Biochemist: The target is the S23 ribosomal protein from Cyanobacterium aponinum: MDLVLICYQLTSQFPKTEIYGLSSQIQRAAVSIPANIAEGKGRNHLGDYIRHLSMANGSLKELETHLMIVGRLGYLNLSSG

The starting design is a 64-residue minibinder: DEEIMAAIRAPFRLVSQVLGQMMERAEEREEEEDEDDDDDDDDDLDILSDAIEGLFARLAKLAQ

Structure prediction before any mutation:
Amino acid sequence: MDLVLICYQLTSQFPKTEIYGLSSQIQRAAVSIPANIAEGKGRNHLGDYIRHLSMANGSLKELETHLMIVGRLGYLNLSSG
Amino acid sequence: DEEIMAAIRAPFRLVSQVLGQMMERAEEREEEEDEDDDDDDDDDLDILSDAIEGLFARLAKLAQ
């Protein structure tokens, strides 16, 4: 899964003291996004579909927040563009 | 760097916008009890998947 590889590559740049904090939270949130979309995709009820999309949205915001923190700490190296 | 922060937020905003639109459409269908209209869901999921792939492609560049 490309997402899992990307998350491991990102978290491998972190100091070991951050592995149990930011690394764990980023990996959990990143896995939750596709997992909830897949669960919603398999549902036949709109209520369950909406619930899983809402959970994916929450995980998306968590991942964004964690990456913003990582970026401010200088752990990320960005390409322009 | 502010440019770095904007680069992170931009793909997240796109995915969040797509998700928000999908949830609004699904909520409208649930209120109208029109649950058999699955064709639109497939198109929405394809769009969402493409947006998520774009997000992860941007993140992959950050990892390099």

Where do they meet?

Structural biologist: The binder's two helices cover a largely helical, hydrophobic surface. Helix 1 runs across target M68, L60, L53 and I50, and helix 2 across target Y49, I37, L3 and I6. All structures and binding effects here are computed, not measured, and may be mistaken.

Biochemist: Taking that design as the reference, does D to S at position 1 loosen its hold?

Structural biologist: No, the predicted hold is unaffected. Neither residue makes steady target contact from this end of the binder, and the reference stays.

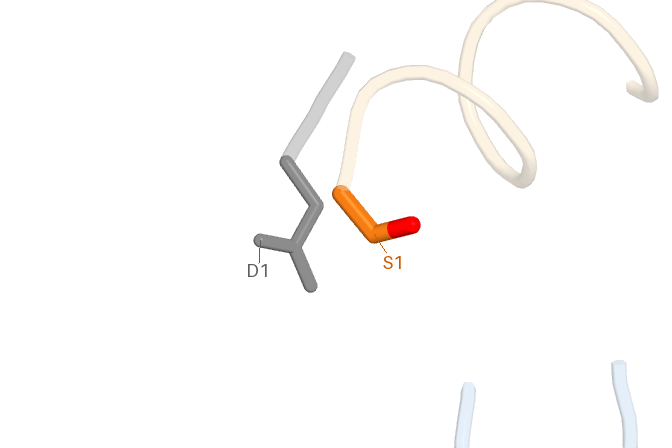
D to S at position 1, old side chain gray and new orange; target residues, blue in close-ups, are too distant to appear here. Throughout, dashed lines are the polar contacts of just the one model drawn; the text follows the consensus of the predictions, so the two can differ.

Biochemist: Would one expect weaker predicted binding with K to R at position 61?

Structural biologist: No, comparable binding is expected. The lysine grazes target S79, while arginine hydrogen-bonds to the backbone of target G81. That bond brings no evident gain, so the reference stands.

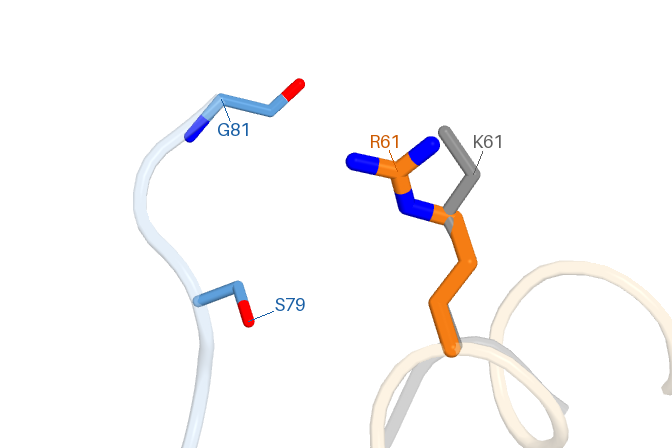
K to R at position 61, with target S79 and G81.

Biochemist: Would M to F at position 5, D to V at 44 and A to L at 63 be worth keeping?

Structural biologist: No, predicted binding declines. Binder F5 keeps methionine's contacts with target M68, G71 and R72, and V44 loses a faint touch on target Y49. The pose shifts, and binder L63 meets target I6 instead of Q9 and L10, losing the backbone hydrogen bond to target Q13. No single mutation can be blamed.

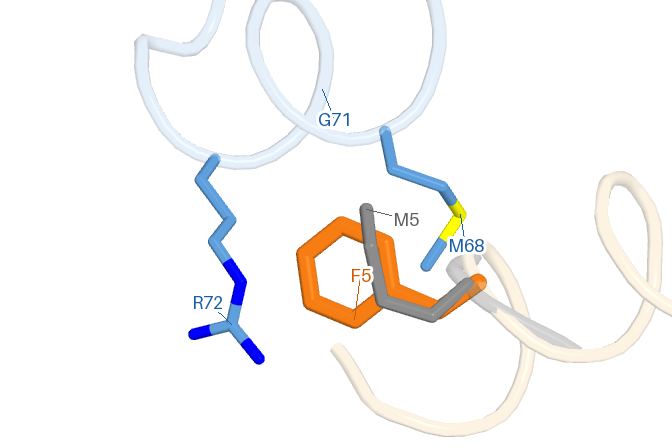
M to F at position 5, with target M68, G71 and R72.

Biochemist: Do D to M at position 41, L to Y at 62 and A to N at 63 reduce the hold?

Structural biologist: Yes, the modelled hold is reduced. Binder M41 still meets target Y49, and Y62 adds target L76 and a backbone hydrogen bond to Q13. But binder N63 loses target L10, A60 loses target I6, and E30 loses target I50. The lost packing may outweigh the additions.

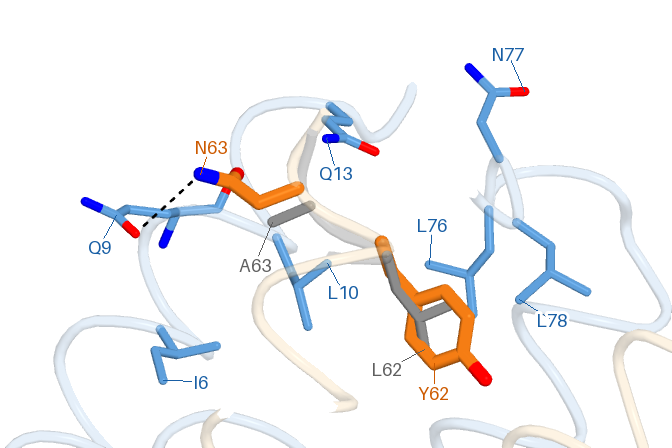
L to Y at position 62 and A to N at 63, with target Q9, L10, Q13, L76 and L78.

Biochemist: Should a mutant with E to Q at position 27, L to I at 45 and I to L at 52 bind less well?

Structural biologist: No, similar binding is expected. Binder Q27 eases off target I50, I45 keeps target K41 but loses Y49, and L52 keeps target I33 but loses I37. The thinner packing seems tolerated, though nothing is carried forward.

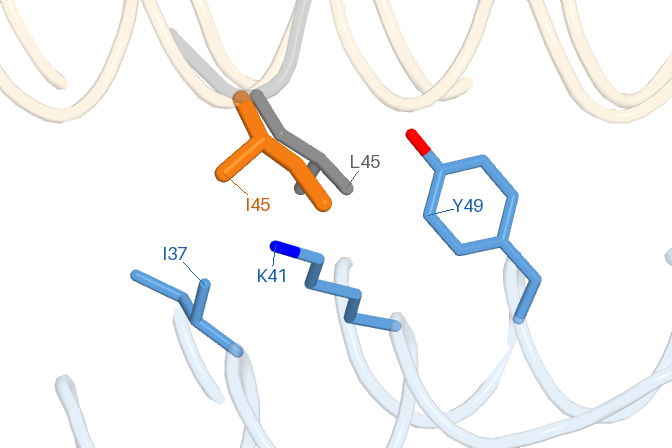
L to I at position 45, with target I37, K41 and Y49.

Biochemist: Are R to V at position 9, L to E at 48 and A to V at 60 worth adopting?

Structural biologist: No, predicted binding falls sharply. In the reference, these positions rest on target M68, I37 and I6, respectively. The mutant cannot be placed reliably, so its contacts are unknown. A charged glutamate against hydrophobic target I37 is one plausible cost.

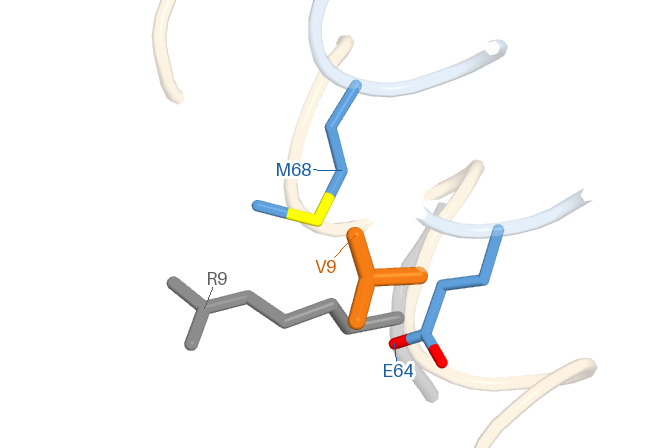
R to V at position 9, with target E64 and M68.

Biochemist: Do I to L at position 4, D to Q at 41 and K to R at 61 weaken the grip?

Structural biologist: No, the computed grip is about the same. Binder L4 keeps target L78 and adds G71, Q41 still lies against target Y49, and R61 has no steady partner. The reference is unchanged.

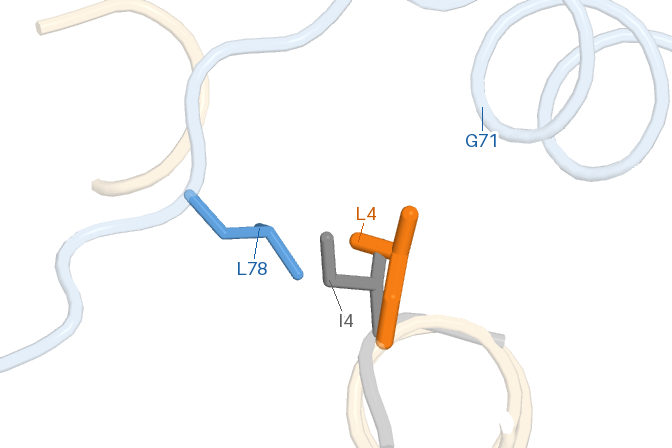
I to L at position 4, with target G71 and L78.

Biochemist: Would one expect poorer binding from E to D at position 35?

Structural biologist: No, comparable binding is expected, and the reference stays. This binder loop residue keeps its charge and has no lasting target contact at either length.

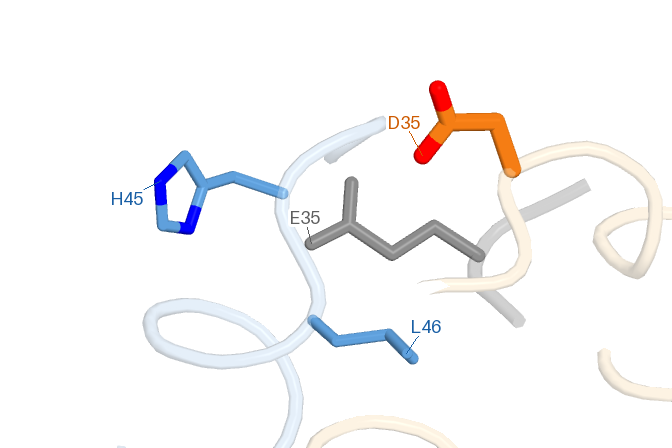
E to D at position 35, with target H45 and L46.

Biochemist: Would F to R at position 12, E to T at 35 and F to W at 56 merit keeping?

Structural biologist: No, predicted binding drops greatly, and no dependable pose emerges. In the reference, binder F12 nestles among target L60, L63, E64 and L67, F56 meets target L3 and I6, and E35 has no steady partner. Burying arginine's charge or fitting a bulkier tryptophan could each be costly.

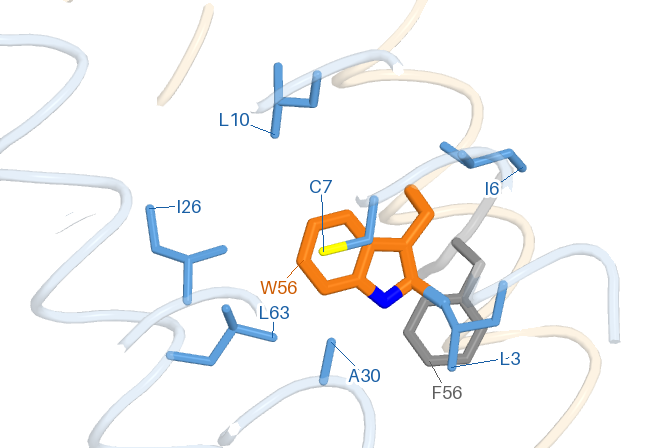
F to W at position 56, with target residues including L3, I6, C7 and L10.

Biochemist: Do E to P at position 27 and L to I at 62 loosen the hold?

Structural biologist: Yes, the predicted hold is weaker. Binder P27 still meets target I50, but E30 loses it, and I62 trades target L78 for L76. Proline lacks the backbone hydrogen a helix needs and may strain helix 1, though its effect is not isolated.

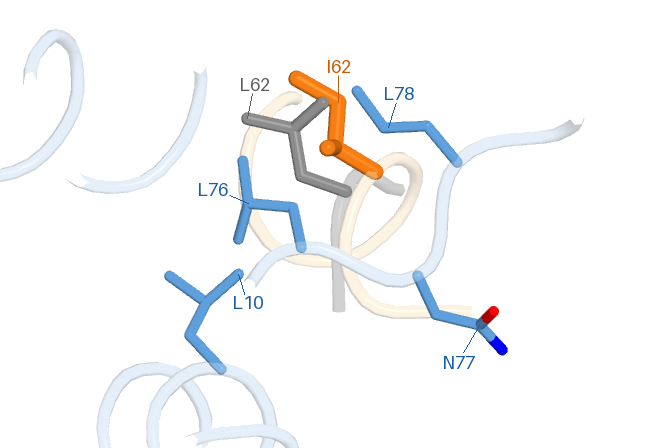
L to I at position 62, with target L10, L76, N77 and L78.

Biochemist: Would one expect weaker predicted binding with F to T at position 56, K to R at 61 and A to L at 63?

Structural biologist: No, far better binding is expected, and this becomes the reference. Binder T56 keeps target L3 and I6 and adds D2, while R61 brushes target S80 and G81. Binder L63 lies against target Q9 and L10 without the backbone bond to Q13. Elsewhere, binder S16 gains a hydrogen bond to target N57, and I52 reaches target L3. The smaller threonine may let the helices settle better, but the credit belongs to the combination.

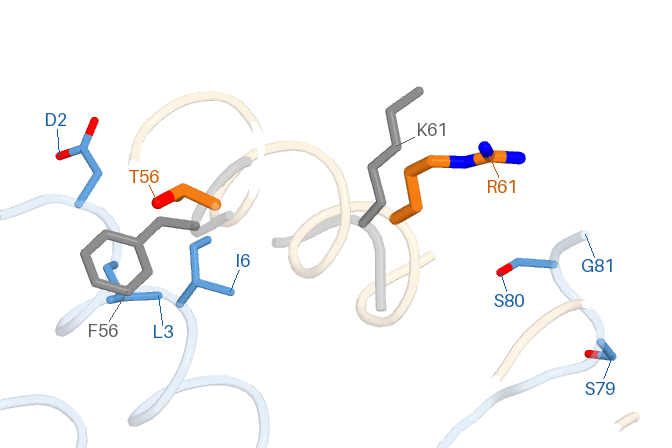
F to T at position 56 and K to R at 61, with target D2, L3, I6 and S79 to G81.

Biochemist: Are F to L at position 12 and L to Q at 45 worth keeping?

Structural biologist: No, modelled binding declines. Binder Q45 retains target K41, but L12 keeps only target L60 and E64, losing L63 and L67. Binder L59 also leaves target L67. Leucine probably fills this hydrophobic patch less fully than the ring, although glutamine may contribute to the loss.

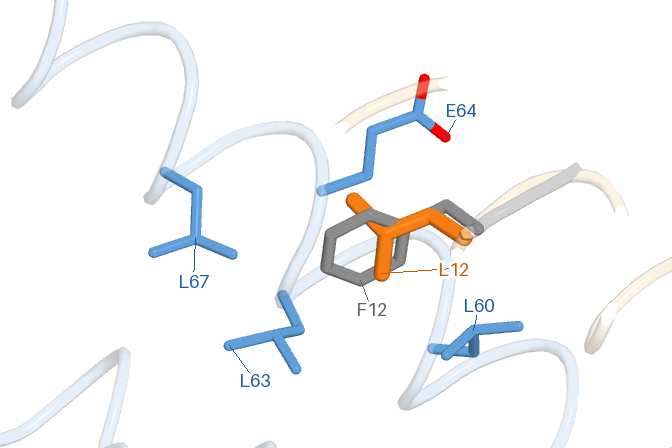
F to L at position 12, with target L60, L63, E64 and L67.

Biochemist: Does D to R at position 41 reduce the hold?

Structural biologist: No, the predicted hold becomes firmer, making this the reference. Aspartate only skims target Y49, whereas arginine packs against it and hydrogen-bonds to the backbone of target G40, K41 and R43. Carbonyls exposed where a helix ends suit a long, positive hydrogen-bond donor, which may explain why methionine and glutamine make no such bonds here.

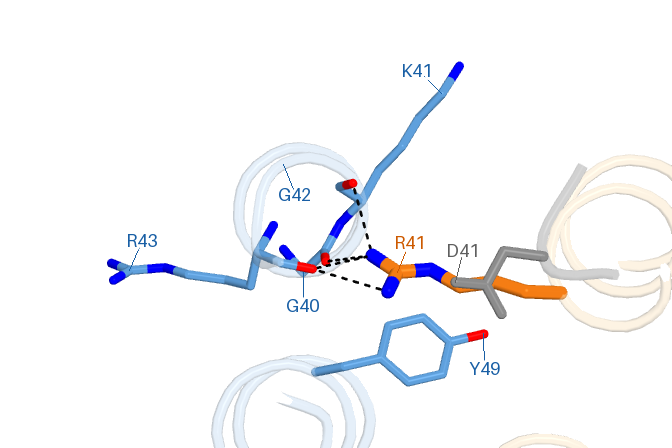
D to R at position 41, with target G40 to R43 and Y49.

Biochemist: Should binding suffer with M to Y at position 22, R to K at 29 and A to I at 60?

Structural biologist: Yes, predicted binding is much weaker. Binder Y22 loses methionine's contact with target L53, K29 withdraws to a light touch on target L46, and I60 stays on target I6. Lost helix 1 packing or crowding at binder position 60 could be responsible. This mutant and the earlier one that enlarges that alanine both fare very poorly, but neither isolates it.

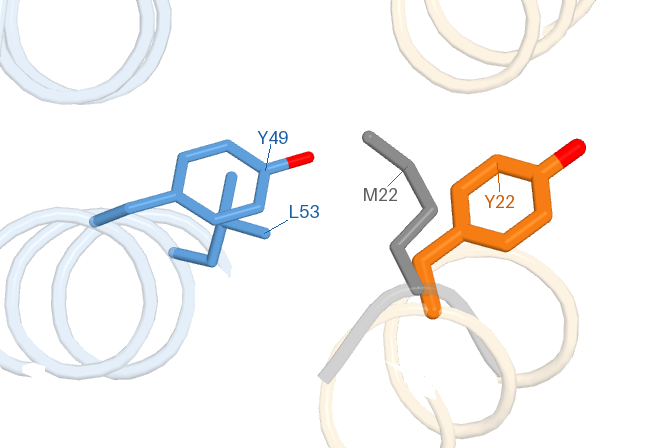
M to Y at position 22, with target Y49 and L53.

Biochemist: Would D to S at position 1 and E to R at 30 be worth adopting?

Structural biologist: Yes, predicted binding improves, and both enter the reference. Binder position 1 grazes target L78 either way. Binder R30 keeps target L46 and packs against G47, replacing glutamate's hydrogen bond to that backbone. Since serine alone is neutral in the starting design, arginine is the likelier cause, though the contacts do not explain the gain.

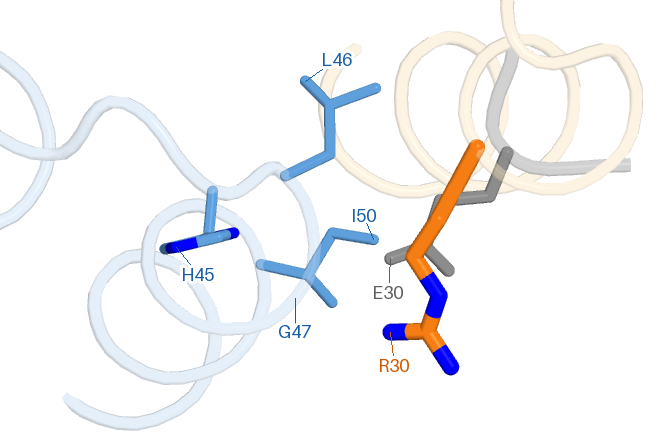
E to R at position 30, with target H45, L46, G47 and I50.

Biochemist: Does Q to N at position 64 weaken the grip?

Structural biologist: No, the computed grip is unaffected, and the reference keeps glutamine. The shorter amide loses a hydrogen bond to target N77 and only brushes it and Q13, suggesting that this terminal bond matters little.

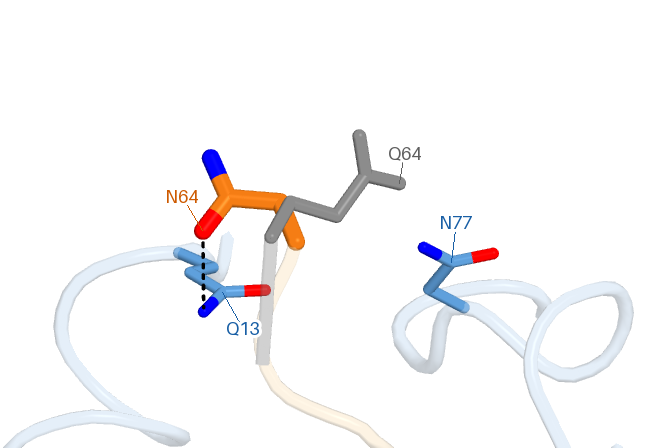
Q to N at position 64, with target Q13 and N77.

Biochemist: Would one expect poorer binding with L to F at position 19, E to R at 27 and G to R at 54?

Structural biologist: No, comparable binding is expected. Binder F19 extends leucine's contacts with target L53 and N57 to I37, A56 and L60. Binder R27 stays on target I50, and position 54 still lacks a steady partner. The reference stands.

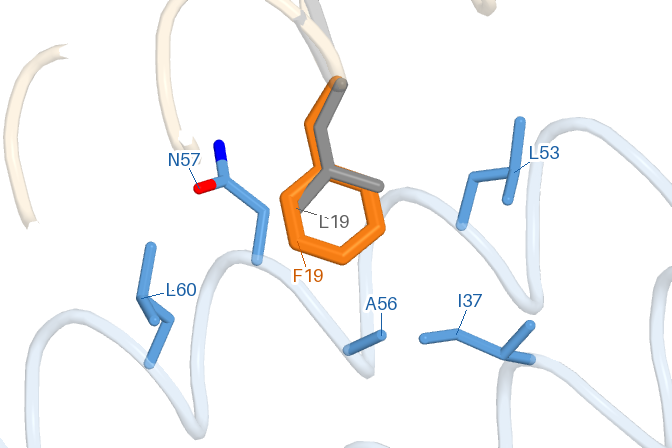
L to F at position 19, with target I37, L53, A56, N57 and L60.

Biochemist: Is L to F at position 19 worth keeping alongside L to Y at 45?

Structural biologist: Not especially; predicted binding barely changes. Binder F19 spreads as before, and Y45 adds target I37, Y49 and a hydrogen bond to the backbone of target K41. Binder E27, R30 and T56 lose target I50, G47 and M1, respectively, perhaps offsetting that.

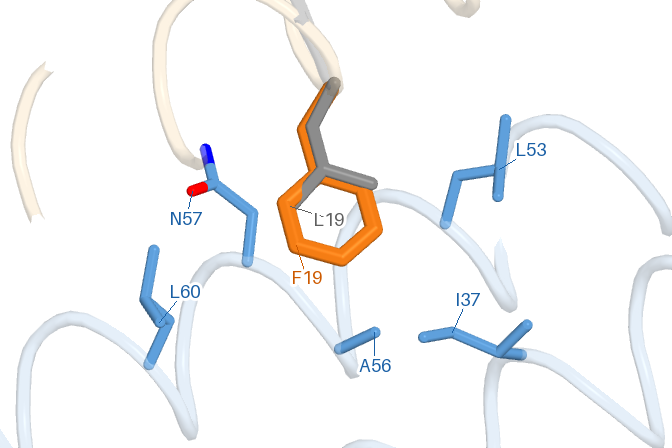
L to F at position 19, among target I37, L53, A56, N57 and L60.

Biochemist: Does G to E at position 20 reduce the hold?

Structural biologist: No, the modelled hold is much the same. Glycine has no steady contact, while glutamate forms a salt bridge with target K61. The cost of stripping water from the charges may cancel their attraction, and the mutation is not retained.

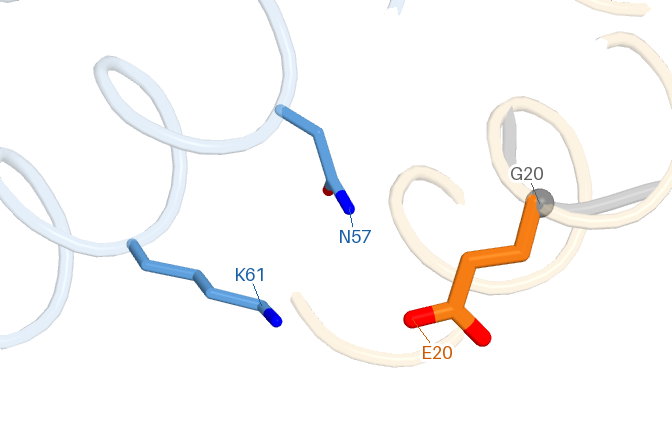
G to E at position 20, with target N57 and K61.

Biochemist: Which design is best overall?

Structural biologist: The one carrying S1, R30, R41, T56, R61 and L63, predicted to bind far better than the start, with a confidently modelled interface: SEEIMAAIRAPFRLVSQVLGQMMERAEERREEEDEDDDDDRDDDLDILSDAIEGLTARLARLLQ

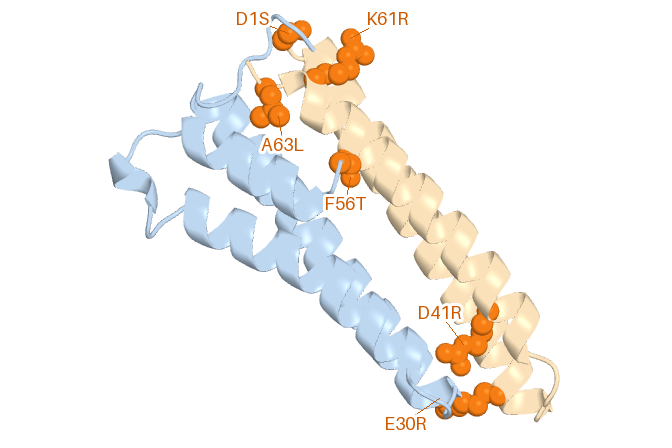
The final complex, target pale blue and binder pale orange, with side chains that differ from the start as orange spheres.

Biochemist: What does this target want from a binder?

Structural biologist: The predictions favor a hydrophobic face on helix 1, with aromatic F12 against target L60, L63 and L67, M5 against target M68, and L19, M22 and M23 around target L53. Small, polar binder S16 bonds to target N57. Along helix 2 and beyond, they favor L48 on target I37, compact T56 and A60 by target I6, and L63 on target L10, although these are never changed singly. The clearest individual gain is binder R41 reaching the target backbone near G40, and R30 beside target L46 probably helps.

The combined mutants suggest avoiding charge at binder positions 12 and 48, a smaller residue at 12, extra bulk at 22, 56 and 60, and proline within helix 1. Extra contacts alone, whether from a larger ring or a salt bridge, need not improve predicted binding.